Recognition of a bacterial CENP-V/GFA protein by a minibinder

A site that mixes aromatic rings with charged groups poses a double problem: a binder must cover the nonpolar surface while giving the polar atoms partners to replace the water they lose. The target here, a bacterial CENP-V/GFA domain-containing protein, presents such a site across its strands, helices and loops. The binder is a helical protein of 93 residues.

Target sequence: MNEAKTSGEISGRCLCGAVTMTGVPQRPHVEACHCEMCRRWGGGAFLGIQCGADVRFTGEEHIVRYASSDWAERGFCGKCGSNLFYCFTPASNYSFPAGLFDDPGAVTLHEQIFIDEKPAYYSFAEDSVKKTGAEVIEEAKAAGFSFD

Starting binder sequence: GKEEKKAKKELKKLLKKAKKVKSEEEQIKILNEFVKIVKKNPGLFAMFIQLYAIGSKEKKFRELAQEYYKELKKKSKDDKIADIMSKFGMRNQ

In silico complex, binder last:
């Protein structure tokens, strides 16, 4: 029984406070994405907490959504510019920058993806699973996603 | 099994058709056919995401497809697909 590791809701806000978000981390994990899109988006690795679809916002009128692909949106606060989320839109699966939460609970850096795209000028000290882009693609294939 | 392989071939035909049709109404008809097949073959749930990507720019299609995603996910019992595809989608356009 592992339900207690990240139980309970966490709440966060953008820099100016006009947008808040509340959700339950799906796992007790922060995951880092080093891909070129995430680094261009936020100026560094995207350190995300995945909360799924059961999330609540206040200040939604300030949320600006950018359709970064046919299945993804990235949101930011229109008042202060804080990046708010990456959303996988088929599932409405939200991932939030961990730094937006005042207290994200007992989370650990679990996994780094697209590690082959990480620039040389930084590294994280925490022990974690590291996956290349090819390994991420292999997981999608194993889950039944077809690239043909 | 054998029925799943036949269904997968039919879903691939529907994906090709969806890329060629120009109207949202025709894409929604394809969506409805696709969903009927996936309901009978929950192991093919991941292919639904490919159809979503084809029609997701059309508002009515997207909203209906998101409703179907919730329904199909319950039948699949596969909690990992959203996580895996979310990671894939961060880099791949």

All structures and binding effects here are model predictions, and experiments might show something different. Swaps are always in the binder, and residues belong to the binder unless marked as the target's.

The first design combines A82->V and S86->N in helix 5. A82 only grazes the target, while S86 rests on target F88 and makes a backbone hydrogen bond with target Y86. The pair leaves predicted binding about unchanged. V82 meets target A91 and N93, and N86 keeps the backbone bond and adds a hydrogen bond to target N93. Binder F88 loses target F145, which may offset these gains. Neither swap is kept.

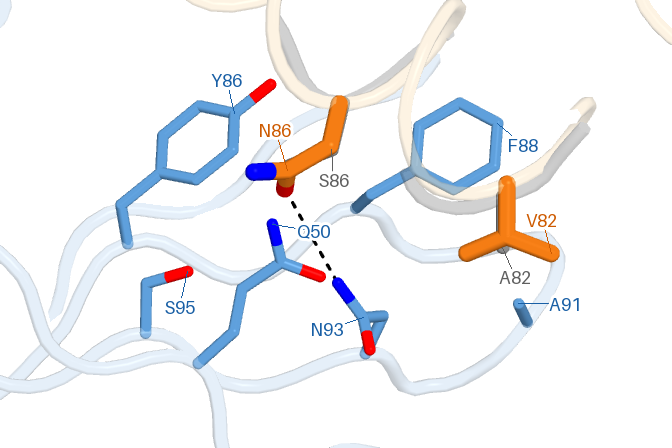
S86->N and A82->V near target Y86, F88, A91 and N93, with old side chains gray, new ones orange and target residues blue. The close-ups each come from a single predicted structure, whose polar contacts are dashed; the text follows the consensus of the predictions, so the two can differ.

The next design tries Q50->G and Y69->R. Binder Q50, in helix 3, lies against target F145 and S146 and bonds to the latter's backbone; Y69, in helix 4, covers target P90 and A91. Under these swaps, predicted affinity moves sharply downward. No reliable bound arrangement emerges, so new contacts are unknown. Glycine may destabilize the helix, and arginine may suit the nonpolar patch poorly.

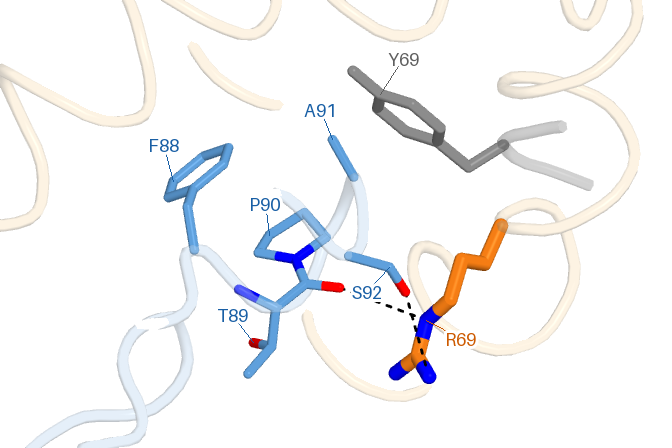
Y69->R beside target T89, P90 and A91.

Another design pairs Q66->R with S86->F. Q66, in helix 4, hydrogen-bonds to the backbone of target T89, and S86 sits by target Y86 and F88. In this variant, modelled recognition is poorer than in the starting binder. R66 keeps its bond and adds one to target S92, while F86 spreads over target Q50, Y86, F88, N93 and S95. M90 loses target C38, so the added bulk may displace the end of helix 5.

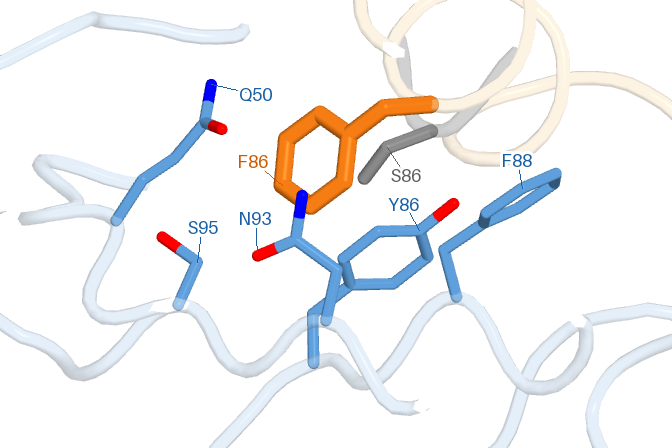
S86->F among target Q50, Y86, F88, N93 and S95.

Y52->H comes with M85->Q. Y52, in helix 3, contacts target W71, T89 and P90 and hydrogen-bonds to that threonine; M85, in helix 5, lies against target F88 and F145. The computed affinity trails that of the starting binder by a wide margin. The complex cannot be modelled with confidence, but more polar side chains plausibly cover these rings less well.

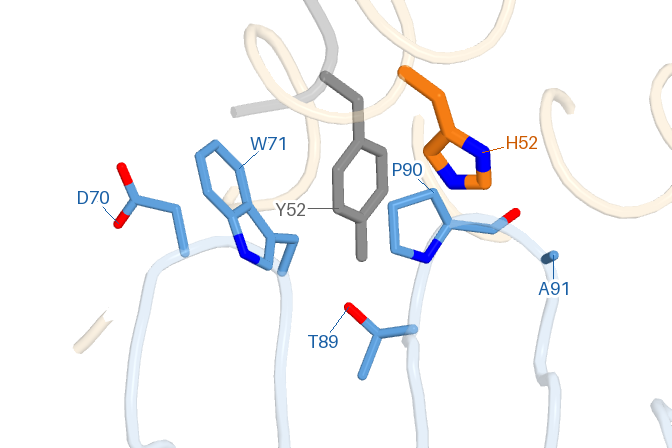
Y52->H beside target W71, T89 and P90.

The following design carries S56->F and F88->E. S56, in helix 3, bonds to the backbone of target D70, and binder F88, in helix 5, nestles among target W71, I137, A140, F145 and F147. The predicted grip loosens greatly, and the binder's placement becomes uncertain. Burying a carboxylate in a hydrophobic pocket is a likely cost, though losing the serine hydroxyl may contribute.

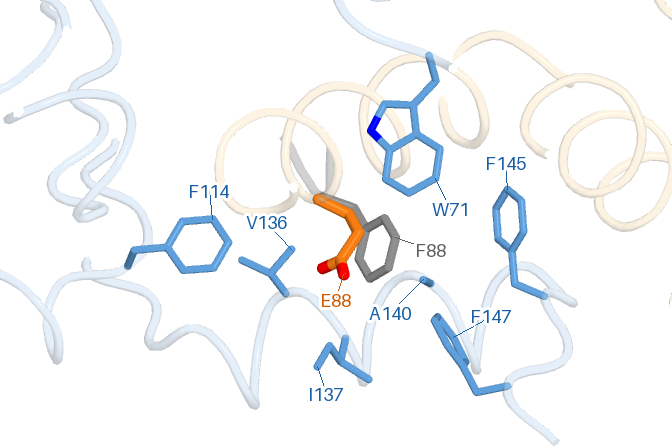
F88->E among target W71, I137, A140, F145 and F147.

Next are Q50->N and N92->H. Binder Q50 touches target F145 and S146, while N92, in the tail, makes a backbone hydrogen bond with target W71. Together the swaps seem to enhance predicted affinity. The shorter N50 preserves the glutamine's contacts, perhaps with less flexibility to lose on binding. H92 keeps the backbone bond and reaches target F114 and I137. Either could explain the gain, and both are carried forward in the best design so far.

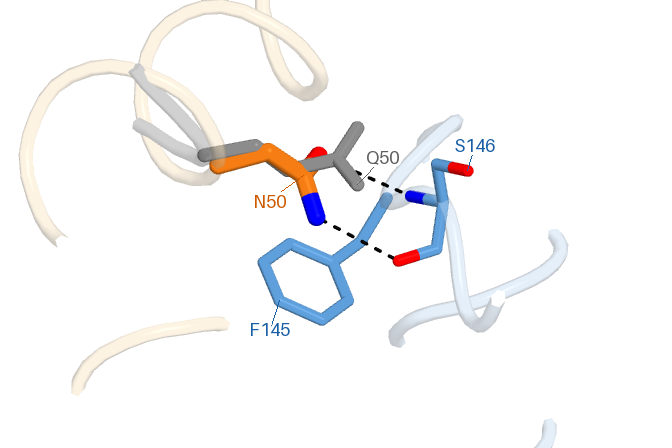
Q50->N beside target F145 and S146.

On this background come A53->Y and D83->Y. A53, in helix 3, just brushes target D70. D83, in helix 5, forms a salt bridge with target R27 and a hydrogen bond with target Q50, close to the like charge of target E31. The pair greatly weakens predicted binding. Y53 reaches target W71 and F145, and Y83 bonds to target E31, but that salt bridge disappears, as does the bond from S56 to target D70. The added packing apparently cannot replace these polar links.

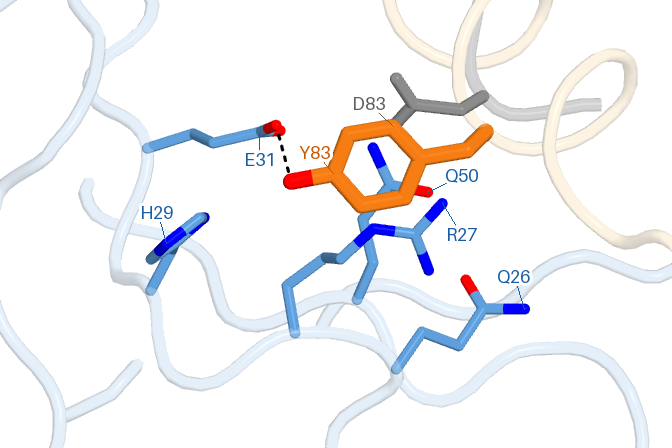
D83->Y near target Q26, R27, E31 and Q50.

A further design joins the reversal N50->Q to S56->H. N50 and S56 bond to the backbones of target S146 and D70, respectively. Under these swaps, computed affinity moves downward. Both bonds survive, and H56 gains further contact with target D70, so the contacts do not explain the decline. A preference for asparagine at position 50 is possible but unproven.

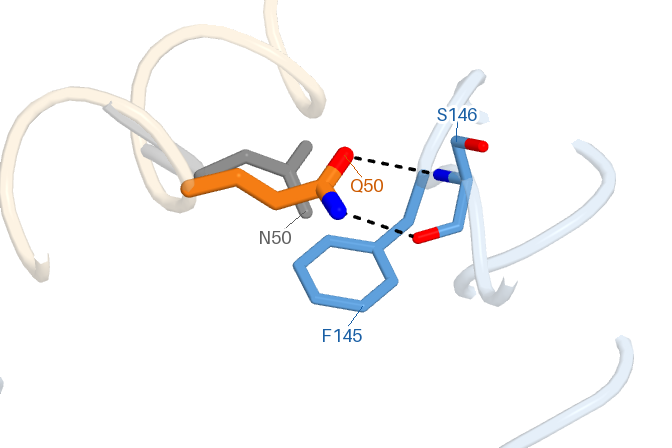
N50->Q beside target F145 and S146.

A53->D is tried with S86->V. A53 lies at the fringe of target D70, and S86 rests on target F88. In this variant, predicted recognition is far poorer than in the best design so far. D53 touches target W71 but brings a negative charge near target D70, a likely source of repulsion. V86 keeps the backbone bond to target Y86, although its branched side chain may strain the helix, and binder F88 loses target I137.

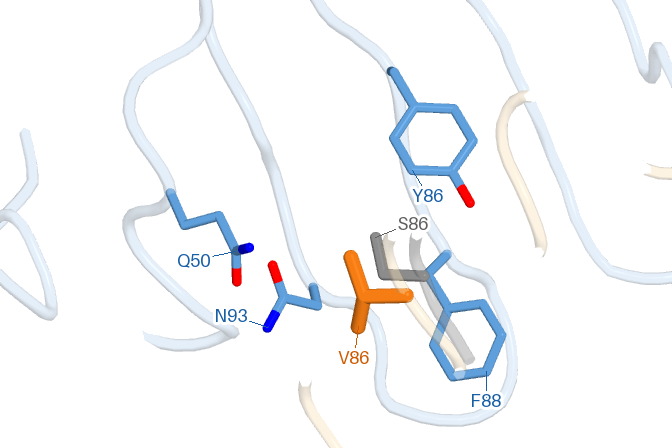
S86->V among target Q50, Y86, F88 and N93.

Another design makes I49->V and K75->L. I49, in helix 3, sits against target W71, F88 and F145, whereas K75, in helix 4, has no lasting contact with the target. The predicted affinity exceeds that of the best design so far. V49 touches the same rings, L75 stays off the interface, and Q93 picks up target S69. Valine may fit more easily, or leucine may help the fold; the contacts do not decide. Both swaps are carried forward.

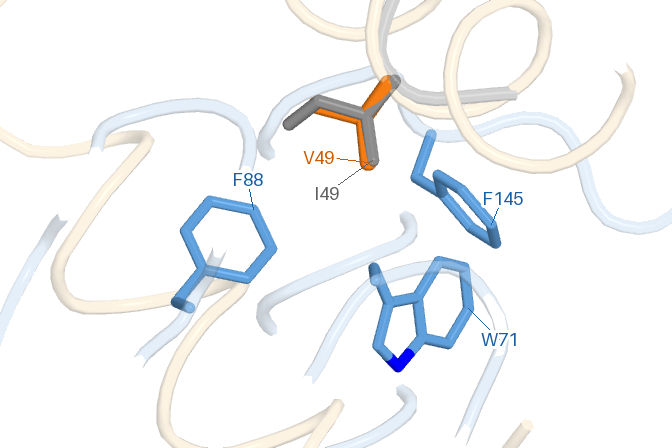
I49->V against target W71, F88 and F145.

Y69->I and D83->N alter the ring covering target P90 and A91 and the acid paired with target R27. The modelled grip loosens markedly. I69 still covers the same residues, but N83 has neither the salt bridge nor the hydrogen bond to target Q50. Since asparagine nearly matches aspartate in shape, the lost charge is a plausible cause, though the lost ring may also matter.

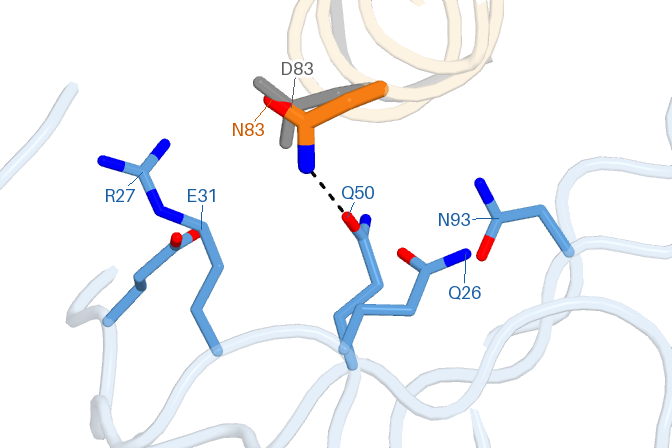
D83->N near target R27, E31 and Q50.

N50->Q returns, now with Q66->D. N50 bonds to the backbone of target S146, and Q66 to that of target T89. The pair seems to diminish predicted affinity severely. Binder Q50 retains the local contacts, but D66 makes no stable contact, and Y52 loses its hold on target W71 and T89. Aspartate is shorter than glutamine and lacks its hydrogen-bond donor, which may unsettle this edge of the interface.

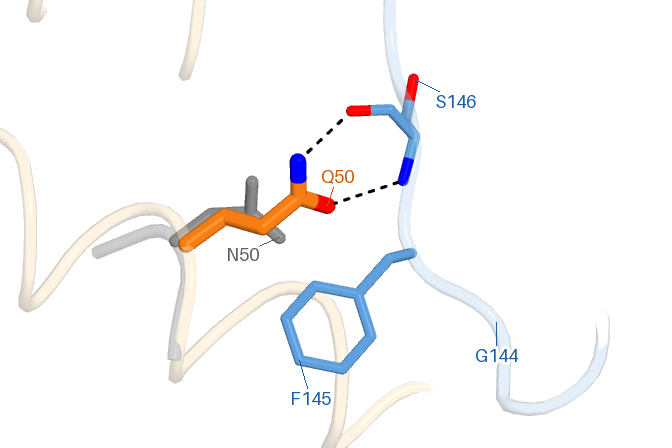
N50->Q alongside target G144, F145 and S146.

Within helix 5, D83->L accompanies M85->Q. D83 links target R27 and Q50, while M85 contacts target F88, A140 and F145. These swaps greatly weaken computed binding. L83 only skims the target, Q85 retains target F88 alone, and G89 loses a backbone bond with target Y86. Both positions look mismatched, with a hydrocarbon facing polar groups and an amide facing nonpolar ones.

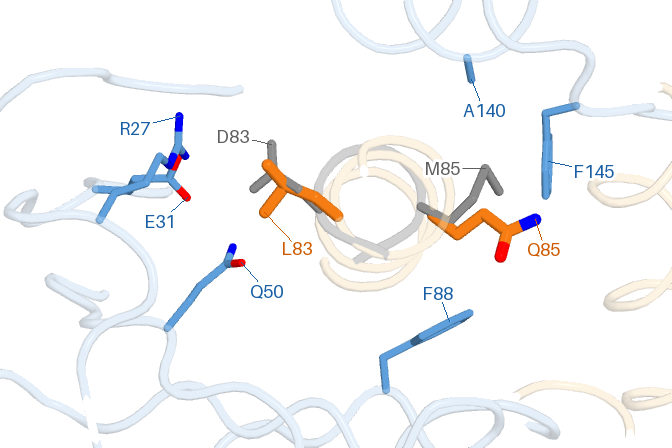
D83->L and M85->Q near target R27, Q50, F88, A140 and F145.

The next design has A46->G and K87->E. A46, in helix 3, touches target G144. K87, in helix 5, lies on target I113 and forms salt bridges with target E31 and E111. Under these swaps, expected affinity moves downward. G46 makes a backbone bond with target A143. E87 pairs with target K131 but faces target E31, E111 and E139, whose repulsion probably outweighs the new bridge.

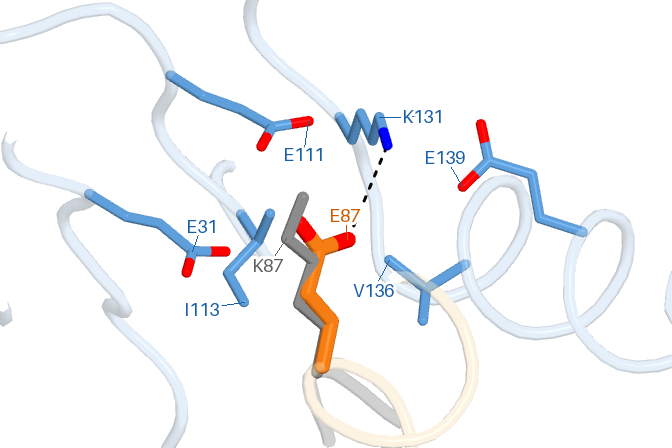
K87->E among target E31, E111, K131 and E139.

A53->I and D83->E enlarge the alanine now touching target W71 and the aspartate bonded to target R27 and Q50. Modelled recognition is far poorer than in the best design so far. E83 keeps the salt bridge but loses the hydrogen bond, suggesting that geometry matters as well as charge. I53 contacts target W71 and F145 and may crowd Y52, which loses target W71 and its bond to target T89.

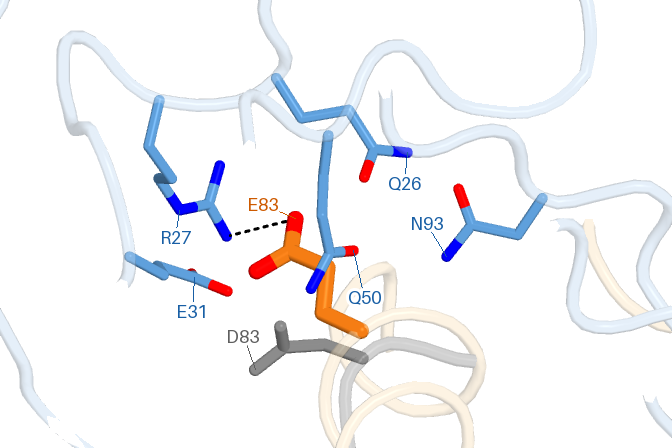
D83->E near target Q26, R27 and Q50.

S86->L and K87->R change neighbors that face target Y86 and F88, and target E31 and E111, respectively. The affinity they are predicted to confer trails that of the best design so far. R87 preserves the salt bridges and L86 packs more widely, reaching target Q50 and N93, yet M85 loses target A140. As with phenylalanine and valine, a nonpolar group at position 86 may shift nearby packing, though arginine could share the cost.

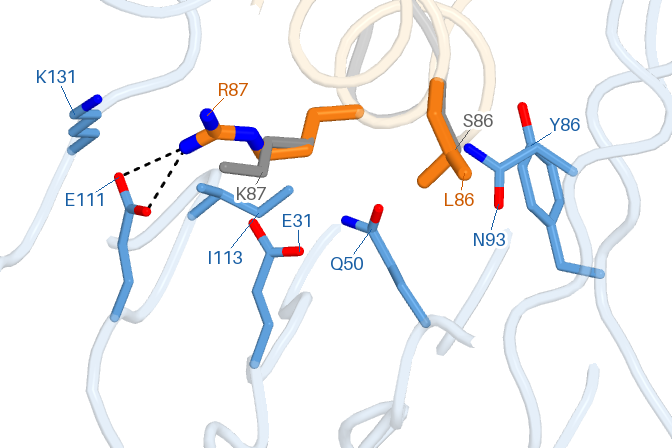
K87->R and S86->L near target E31, Y86, N93 and E111.

Another design combines V49->Y with K57->V. V49 meets target W71, F88 and F145, and K57, in a loop, forms a salt bridge with target D70. The predicted grip loosens greatly. Y49 exchanges target W71 for P90, V57 cannot form the bridge, and Y52 also loses target W71. The bridge from K12 to target D148 breaks too. Crowding and lost charge pairing may both contribute.

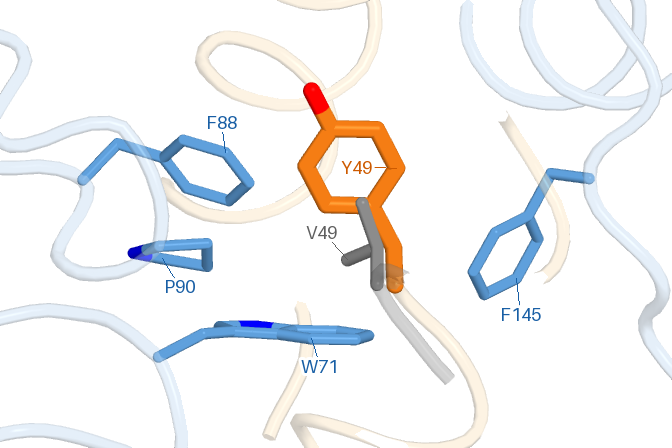
V49->Y among target W71, F88, P90 and F145.

I84->F is paired with H92->L. I84, in helix 5, lies on target E139 and A140, while H92 now only grazes target S69, W71, F114 and I137. The swaps seem to diminish computed affinity steeply. F84 trades target A140 for A143, and L92 settles on target W71. N50 loses its packing on target F145 and S146, and K12 its bridge to target D148, suggesting that the larger ring disturbs the fit along the target's C-terminal segment.

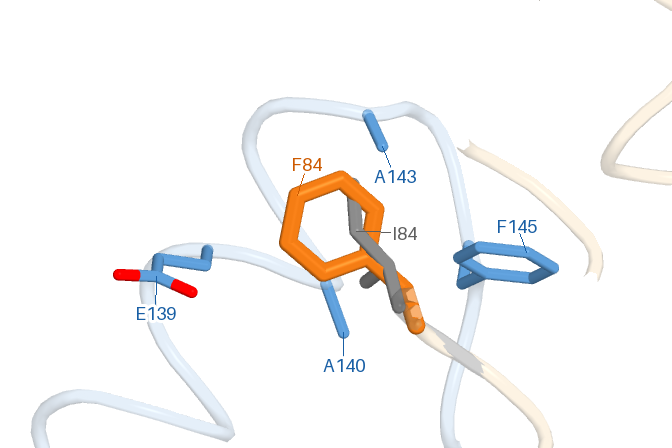
I84->F beside target E139, A140, A143 and F145.

The best design overall carries I49->V, Q50->N, K75->L and N92->H. It is predicted to bind far better than the starting binder, and its interface is modelled with confidence.

Final binder sequence: GKEEKKAKKELKKLLKKAKKVKSEEEQIKILNEFVKIVKKNPGLFAMFVNLYAIGSKEKKFRELAQEYYKELKKLSKDDKIADIMSKFGMRHQ

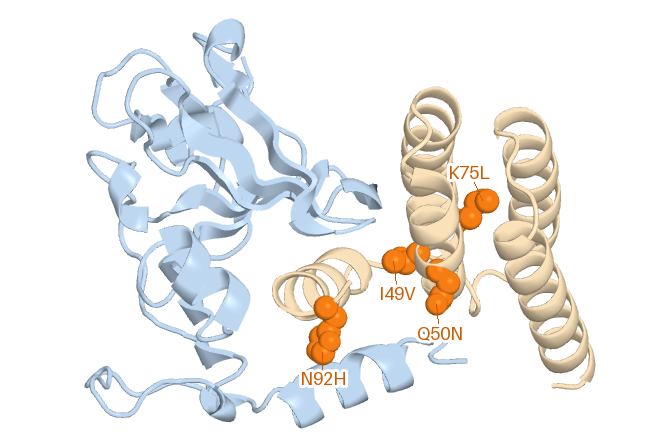
The whole final complex, with the target pale blue, the binder pale orange and the side chains that differ from the start as orange spheres.

The predictions favor a nonpolar center built from helices 3 and 5, with V49, Y52, M85 and F88 covering the patch around target W71, F88 and F145. Beside it, I84 rests on target A140, Y69 on target P90, and the unvaried M90 on target C33, C38, F46 and Y86. Around this center they favor polar groups of suitable reach: N50, S56 and Q66 for the target backbone, aspartate at 83 for target R27 and Q50, and lysine at 87 for target E31 and E111. K12, K57 and R91 supply positive partners for target D148, D70 and E117.

Because every swap is tested with a partner, preferences at single positions remain inferences. Within that limit, the predictions favor compact side chains at 49 and 53, a small polar one at 86 and histidine at 92. They disfavor added bulk at 49, 53 and 84, polar replacements in the nonpolar center, acids facing the target's acids, and every replacement tried for D83. On this site, modest changes that preserve existing contacts are predicted to serve better than large side chains that merely touch more surface.